The starting design is a 126-residue nanobody set against a UspA domain-containing protein from Burkholderiaceae. Its CDR2 and CDR3 loops lie across a strand, the end of a helix and the neighbouring loops of the target.

Target sequence: MTVVVLAADGSPSSEAAAARLVTRPLFAPPLVVHVVHVSPALGAAGRQVMPGAELALENKASAARAFDGVGAALGPLATEMHRHWVTGDPAHEIMRLAAELDADAIVVGSKRRGALANAILGSVATTILGKSQVPVVVVNRDEATTGT

Starting binder: QVQLVESGGGLVQAGGSLRLSCAVSGRTSSVKVMGWFRQAPGKEREFVAGILVKFNSTYVADSAKGRFTISRDNAKNSVYLQMDSLKPEDTALYYCAARDRLQRINMSLESNYRYWGQGTQVTVSS

Backbone model:
């Protein structure tokens, strides 16, 4: 059994990371996937501009879209999927969840730019790589080979 | 040192609803995961739904997805299974189960649960 924490921000990169877990398996089955979406916390100024109830609805909709995209990419054959919606610092909350679950790995997506590309690590992935107590798997989103 | 008592079972017509309760007593602070399982006559016991207590994170089996909801009442140390749109194939003895650690959890595996209730019967008539 393998337990992984998968970061989901609603981006194509996070969906590609989810798909990679099932298309070319890296982990021994059964696979348990804890999908985490981290919403931003607004400071006092942000709360003054937007009512707290309205912000909560927007964050809930964003979380739902992120989970749905990853859920579709994992497909019905994913052994077990858990959804975690939290507010805070993404790198911190992802690493905290991984520690509490005794996860085998944290899985994050990364952008890859065309033929000129190096993989571009976002600030969340860079922080996790620098501080994580568990293995980190960075899945580059390759530009699709559009043919067969 | 954790005790689980199910209640709320009974007879209901297809399309109806029931709410099962699981009262948790003893060392309740040690409970990290709660699950509901069921066993229909002549079948193996199967997972229905589970919850990670600390995170309020839920997982529902495909057979119950969209119809059943698991929830927790912190004040009463109770876990609930709201069952809507019931079908005759939901007829089973329903068990509450608990685990006292988060590490290496697979909610769908009954072997992952240390504590079990005695079960409550749910019968759905056509």
């Amino acid at each position: 059994m393998t337990v992984v924490v998968l970061a989901a921000d609603g981006s194509p990169s996070s969906e590609a990371a989810a798909a990679r877990l099932v298309t070319r398996p890296l982990f021994a089955p059964p696979l348990v996937v804890h999908v985490v979406h981290v919403s931003p916390a607004l400071g006092a100024a942000g709360r003054q501009v937007m009512p707290g109830a309205e912000l909560a609805l927007e964050n809930k909709a964003s979380a739902a879209r992120a989970f749905d995209g990853v859920g579709a990419a994992l497909g019905p054959l994913a052994t077990e999927m858990h959804r975690h919606w939290v507010t805070g610092d993404p790198a911190h909350e992802i690493m905290r969840l991984a520690a509490e679950l005794d996860a085998d790995a944290i899985v994050v997506g990364s952008k890859r730019r065309g033929a000129l590309a190096n993989a571009i690590l976002g600030s969340v992935a860079t922080t996790i790589l620098g501080k994580s107590q568990v293995p980190v798997v960075v899945v580059n989103r390759d530009e699709a080979t559009t043919g067969t | 040192q954790v005790q689980l008592v199910e209640s709320g079972g009974g007879l209901v017509q297809a399309g109806g609803s029931l709410r099962l309760s699981c009262a948790v007593s003893g060392r309740t602070s040690s409970v990290k995961v709660m699950g509901w399982f069921r066993q229909a006559p002549g079948k193996e016991r199967e997972f229905v739904a589970g919850i990670l207590v600390k995170f309020n994170s839920t997982y529902v089996a495909d057979s119950a997805k969209g119809r059943f909801t698991i929830s927790r009442d912190n004040a009463k140390n109770s876990v609930y299974l709201q069952m809507d749109s019931l079908k005759p194939e939901d007829t089973a003895l329903y068990y509450c189960a608990a685990r006292d650690r988060l590490q290496r959890i697979n909610m769908s595996l009954e072997s992952n649960y240390r504590y079990w209730g005695q079960g409550t019967q749910v019968t759905v008539s056509s």

All structures, and the effect of every change, are computed rather than measured. Numbering is sequential along each chain and follows no antibody scheme.

In the binder's CDR2, Lys54 forms a salt bridge with target Glu100, Phe55 rests on His84 and Leu97, Ser57 hydrogen-bonds to the Arg83 backbone, and Tyr59 lies against Glu80 and His82. In CDR3, Arg104 pairs with target Asp104, Asn106 touches Met1, and Met107 and Ser108 hydrogen-bond to Glu80. Each step alters the parent, the best binder design so far.

## Step 1: Position 55

Introduced into the binder, Phe55→Arg lowers the predicted affinity. The phenyl ring spans target His84 on the strand and Leu97 on the helix, whereas the arginine variant has no reliable placement. A charged group probably suits this partly nonpolar patch poorly. Phe55 stays.

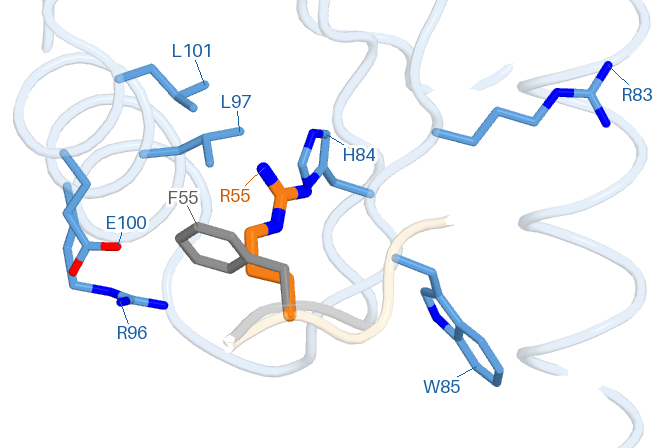
Phe55→Arg laid onto the parent's pose, with the old side chain gray, the new one orange and target residues, including His84 and Leu97, blue. These views use one predicted model apiece and draw its polar contacts as dashes; the description keeps to bonds found in a majority of the models.

## Step 2: Position 106

As long as Asn106→Ile is included, the binder is expected to outbind the parent by a wide margin. Asparagine touches only target Met1, while isoleucine also reaches Pro30 and Glu80. A branched hydrocarbon plausibly matches methionine and proline better than a polar amide does. Binder Ser57 also gains a hydrogen bond to target His84. The change is kept.

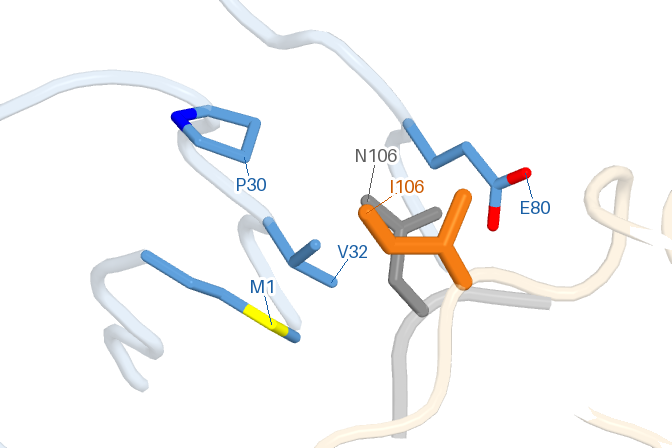
Asn106→Ile beside target Met1, Pro30, Val32 and Glu80.

## Step 3: Positions 105 and 114

Against the target, the variant with Ile105→Thr and Arg114→Asn is predicted to perform better than the parent. Either residue at 105 only grazes target Met1 and Val32, neither at 114 makes a lasting contact, and binder Ser57 loses its bond to target His84. The contacts do not explain the gain, and both changes go forward together.

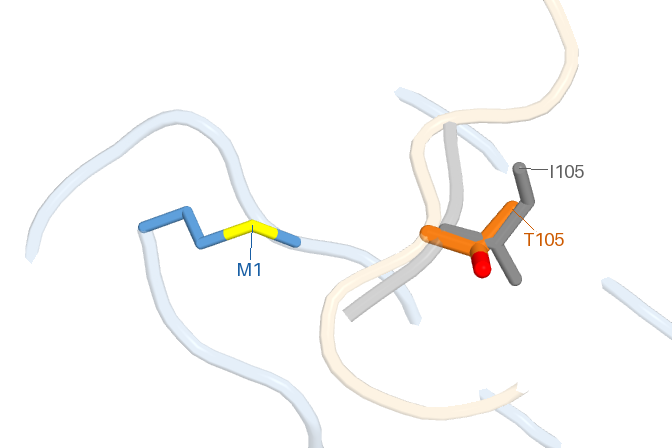
Ile105→Thr near target Met1.

## Step 4: Position 106

Ile106→Leu compromises the modelled affinity. In this parent, isoleucine contacts target Met1 and Pro30. Leucine keeps Met1 but trades Pro30 for Thr79 and Glu80. Since the two are isomers, shape seems to matter beyond hydrophobicity, perhaps through the fit against Pro30. Ile106 remains.

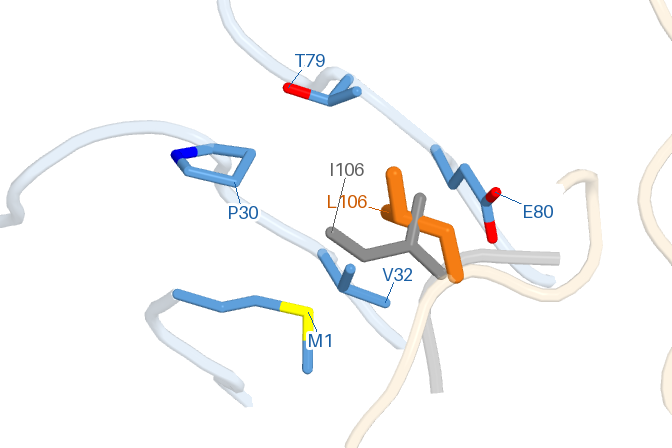
Ile106→Leu among target Met1, Pro30, Thr79 and Glu80.

## Step 5: Positions 55 and 103

With Phe55→Thr and Gln103→Tyr included, the binder is expected to fall far short of the parent. There, Phe55 covers target His84, Leu97 and Glu100, and binder Gln103 bonds to the Glu100 backbone. The variant cannot be placed with confidence. Threonine may be too small and tyrosine may not reproduce that bond, but their effects cannot be separated. Neither is kept.

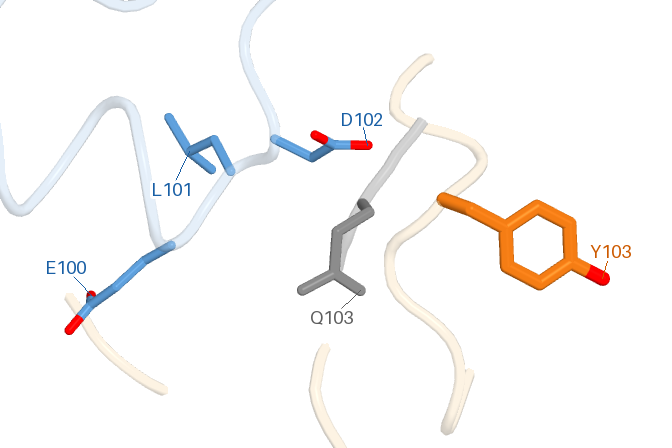
Gln103→Tyr laid onto the parent's pose, near target Glu100, Leu101 and Asp102.

## Step 6: Position 52

The Leu52→Phe variant performs better than the parent in the prediction. Leucine meets only target His82, while phenylalanine spans His34, His82 and His84. Its broad, flat ring probably suits this cluster of imidazoles. Nearby, binder Phe55 gains contact with target Leu101, and binder Ser57 bonds to His84 again. Phe52 joins the parent.

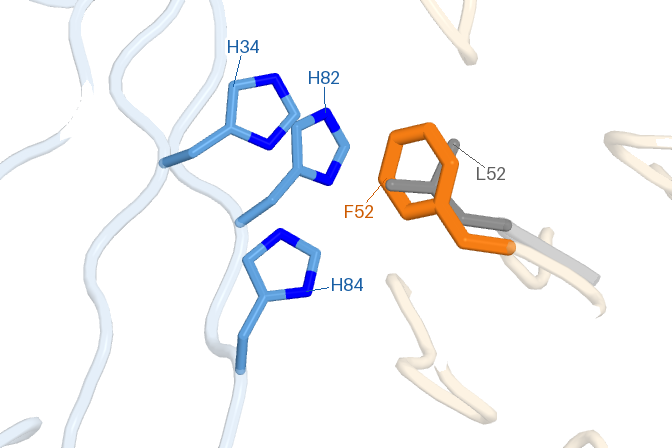
Leu52→Phe beside target His34, His82 and His84.

## Step 7: Position 55

Introduced into the binder, Phe55→Leu conserves the predicted affinity. Phenylalanine touches target His84, Leu97, Glu100 and Leu101, while leucine retains only Leu97. Nonpolar contact with that helix residue may be enough, even without a ring. With no clear gain, the parent stands.

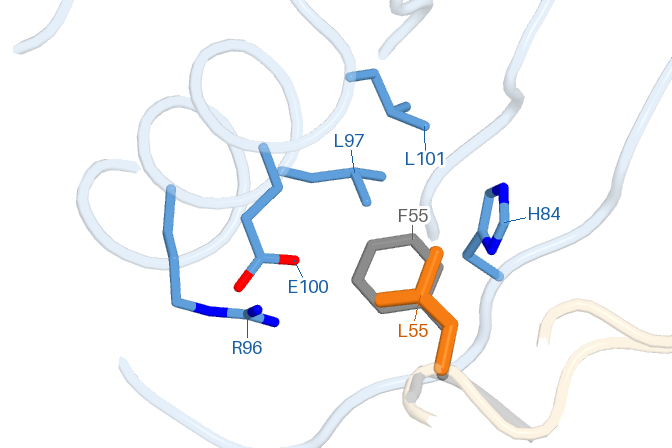
Phe55→Leu near target His84, Leu97, Glu100 and Leu101.

## Step 8: Position 55

Carrying Phe55→Tyr, the binder is expected to track the parent closely. The ring still lies on target His84 and Leu97, and a hydrogen bond to Glu100 replaces packing against Glu100 and Leu101. Binder Lys54 also stops packing against target Glu100. The exchange appears roughly even, and Phe55 stays.

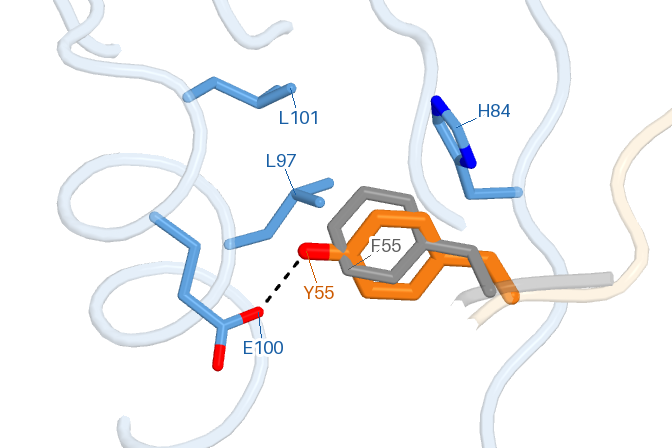
Phe55→Tyr with target His84, Leu97, Glu100 and Leu101.

## Step 9: Positions 102 and 104

Against the target, the variant with Leu102→Gln and Arg104→Lys is predicted to perform far worse than the parent. Glutamine gives up leucine's contact with target Glu100 and Leu101. Lysine forms a salt bridge with target Asp102, but loses arginine's bridge to Asp104 and its bond to the Asp102 backbone. Positive charge alone may not replace the guanidinium group, though either change could cause the loss. Both are dropped.

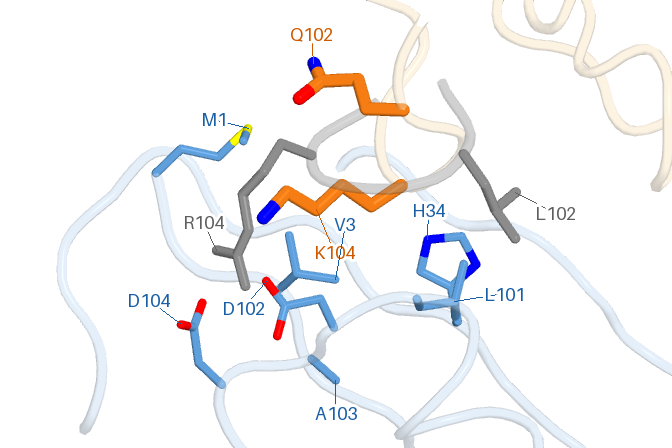
Arg104→Lys and Leu102→Gln near target Val3, Leu101, Asp102 and Asp104.

## Step 10: Positions 52 and 103

Together, Phe52→Leu and Gln103→Glu sharply reduce the computed affinity. Leucine only brushes the target's histidines. Glutamate loses glutamine's bond to the target Glu100 backbone and scarcely meets Leu101 or Asp102. The loss exceeds the gain of step 6, suggesting that glutamate adds a cost: its side chain cannot donate a hydrogen bond and brings negative charge to an acidic surface. Neither change survives.

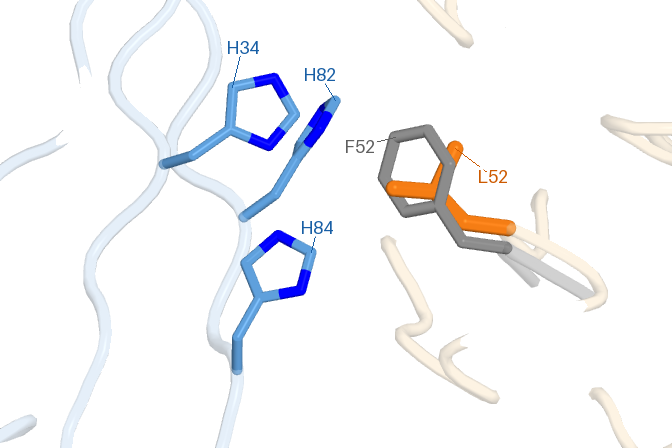
Phe52→Leu beside target His34, His82 and His84.

## Step 11: Position 107

As long as Met107→Arg is included, the binder is predicted to underperform the parent greatly. Methionine lies against target His82 while its backbone bonds to Glu80. No dependable arrangement emerges for the variant, so a poorly accommodated charge beside His82 is only a possible cause. Met107 is retained.

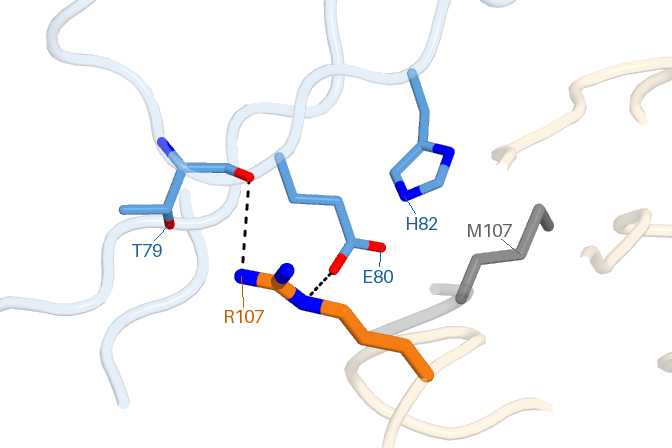
Met107→Arg near target Thr79, Glu80 and His82.

## Step 12: Positions 52 and 106

The variant with Phe52→Leu and Ile106→Asn is modelled as binding less well than the parent. Both positions return to their starting residues, and their target contacts shrink to His82 and Met1 respectively. Losing the wider histidine cluster and Pro30 likely matters, in agreement with steps 2 and 6. The parent is unchanged.

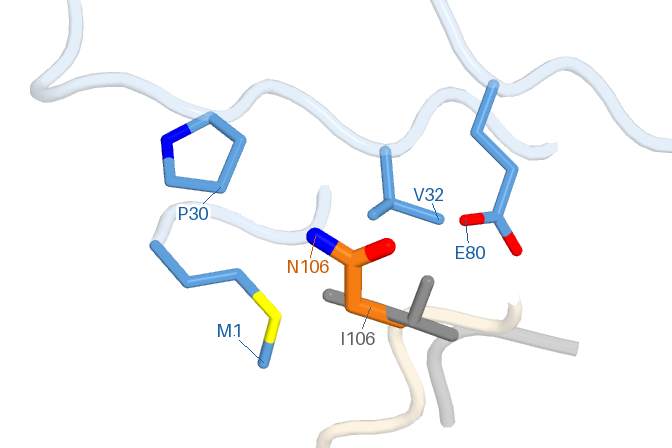
Ile106→Asn with target Met1, Pro30, Val32 and Glu80.

## Step 13: Positions 52 and 102

Introduced together, Phe52→Leu and Leu102→Pro give a much weaker predicted affinity. Leucine at 52 merely skims target His34, His84 and Leu101, and proline hardly reaches Glu100 and Leu101, where binder Leu102 had rested. Reversing step 6 probably explains only part of this, and the short, rigid proline may account for the rest. Both are discarded.

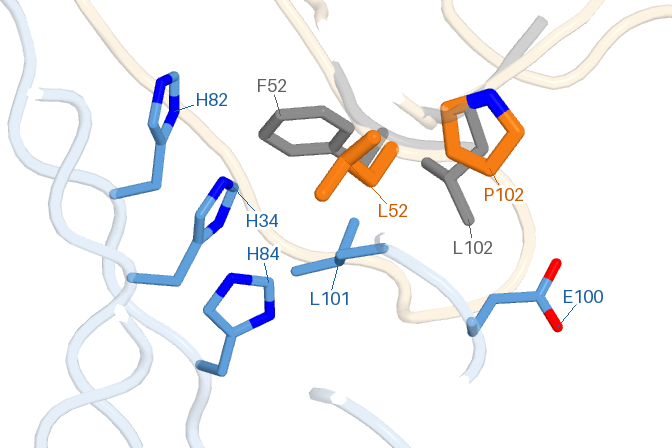
Phe52→Leu and Leu102→Pro near target His34, His82, His84, Glu100 and Leu101.

## Step 14: Position 104

With Arg104→Pro in place, the binder is expected to trail far behind the parent. Proline keeps contact with target Met1 but loses Val3, the Asp102 backbone bond and the Asp104 salt bridge. New contacts from binder Thr105 and Ile106 evidently do not compensate. The result points to arginine as an anchor, although proline may also distort the loop. Arg104 stays.

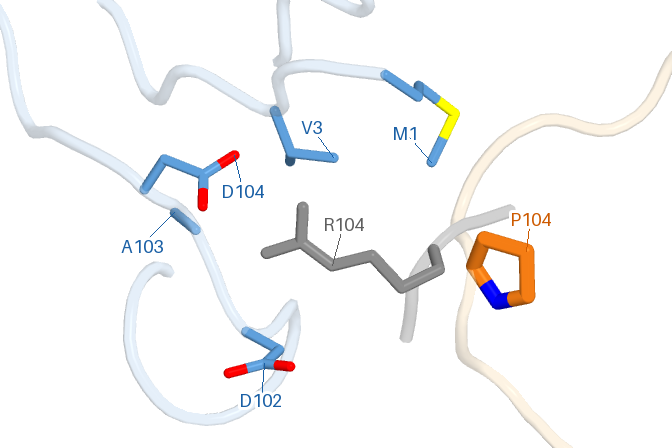
Arg104→Pro among target Met1, Val3, Asp102 and Asp104.

## Step 15: Position 107

Against the target, the Met107→Pro variant is predicted to perform worse than the parent. Contact with target His82 persists, but the backbone bond to Glu80 disappears, plausibly because proline has no amide hydrogen. Binder Ile106 also slips from target Pro30. Taken with step 11, this suggests that both backbone and side chain matter here. The change is set aside.

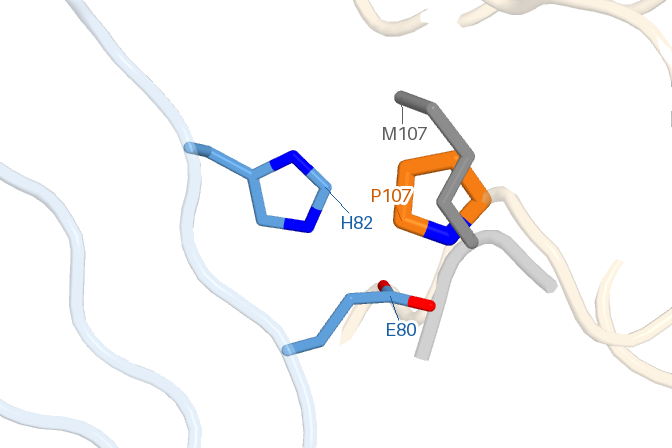
Met107→Pro beside target Glu80 and His82.

## Step 16: Positions 54 and 55

Lys54→Gln and Phe55→Trp together leave the computed affinity about the same. Glutamine replaces the salt bridge to target Glu100 with a hydrogen bond, and tryptophan covers the same residues as phenylalanine. Binder Leu102 loses contact with target Glu100 and Leu101. The changes may each be neutral or may offset each other, and neither is adopted.

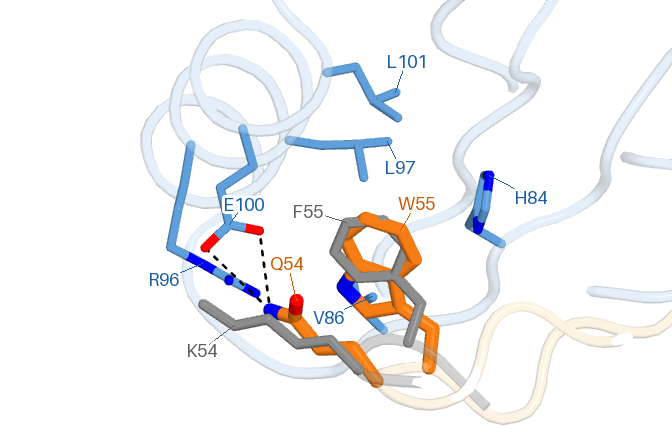
Phe55→Trp and Lys54→Gln near target His84, Leu97, Glu100 and Leu101.

## What the target wants

The best design is the parent formed at step 6. It carries Leu52→Phe, Ile105→Thr, Asn106→Ile and Arg114→Asn, and is predicted to bind far better than the start, through a confidently modelled interface.

Final binder: QVQLVESGGGLVQAGGSLRLSCAVSGRTSSVKVMGWFRQAPGKEREFVAGIFVKFNSTYVADSAKGRFTISRDNAKNSVYLQMDSLKPEDTALYYCAARDRLQRTIMSLESNYNYWGQGTQVTVSS

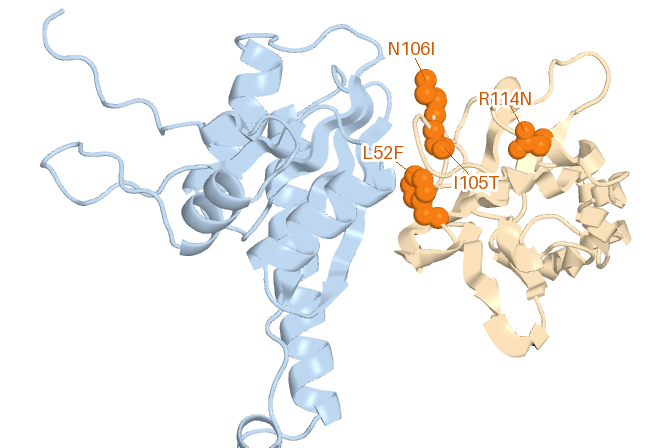
The final complex, with the target pale blue, the binder pale orange and the side chains that differ from the start as orange spheres.

The predictions favor an aromatic ring at binder position 52, across target His34, His82 and His84, and isoleucine at 106, against Met1 and Pro30. They favor arginine at binder position 104, engaging target Asp104 and the Asp102 backbone, and methionine at 107, resting on His82 with its backbone free to bond to Glu80. Binder position 55 is more permissive, accepting a sizeable, uncharged side chain over target Leu97: phenylalanine, leucine, tyrosine or, alongside binder Gln54, tryptophan.

Support for binder Leu102, Gln103, Thr105 and Asn114 is less direct, since it comes only from paired changes. The predictions disfavor arginine at 55 or 107, leucine at 52, leucine or asparagine at 106, and proline at 104 or 107. Proline at 102 and an acid at 103 are probably also best avoided.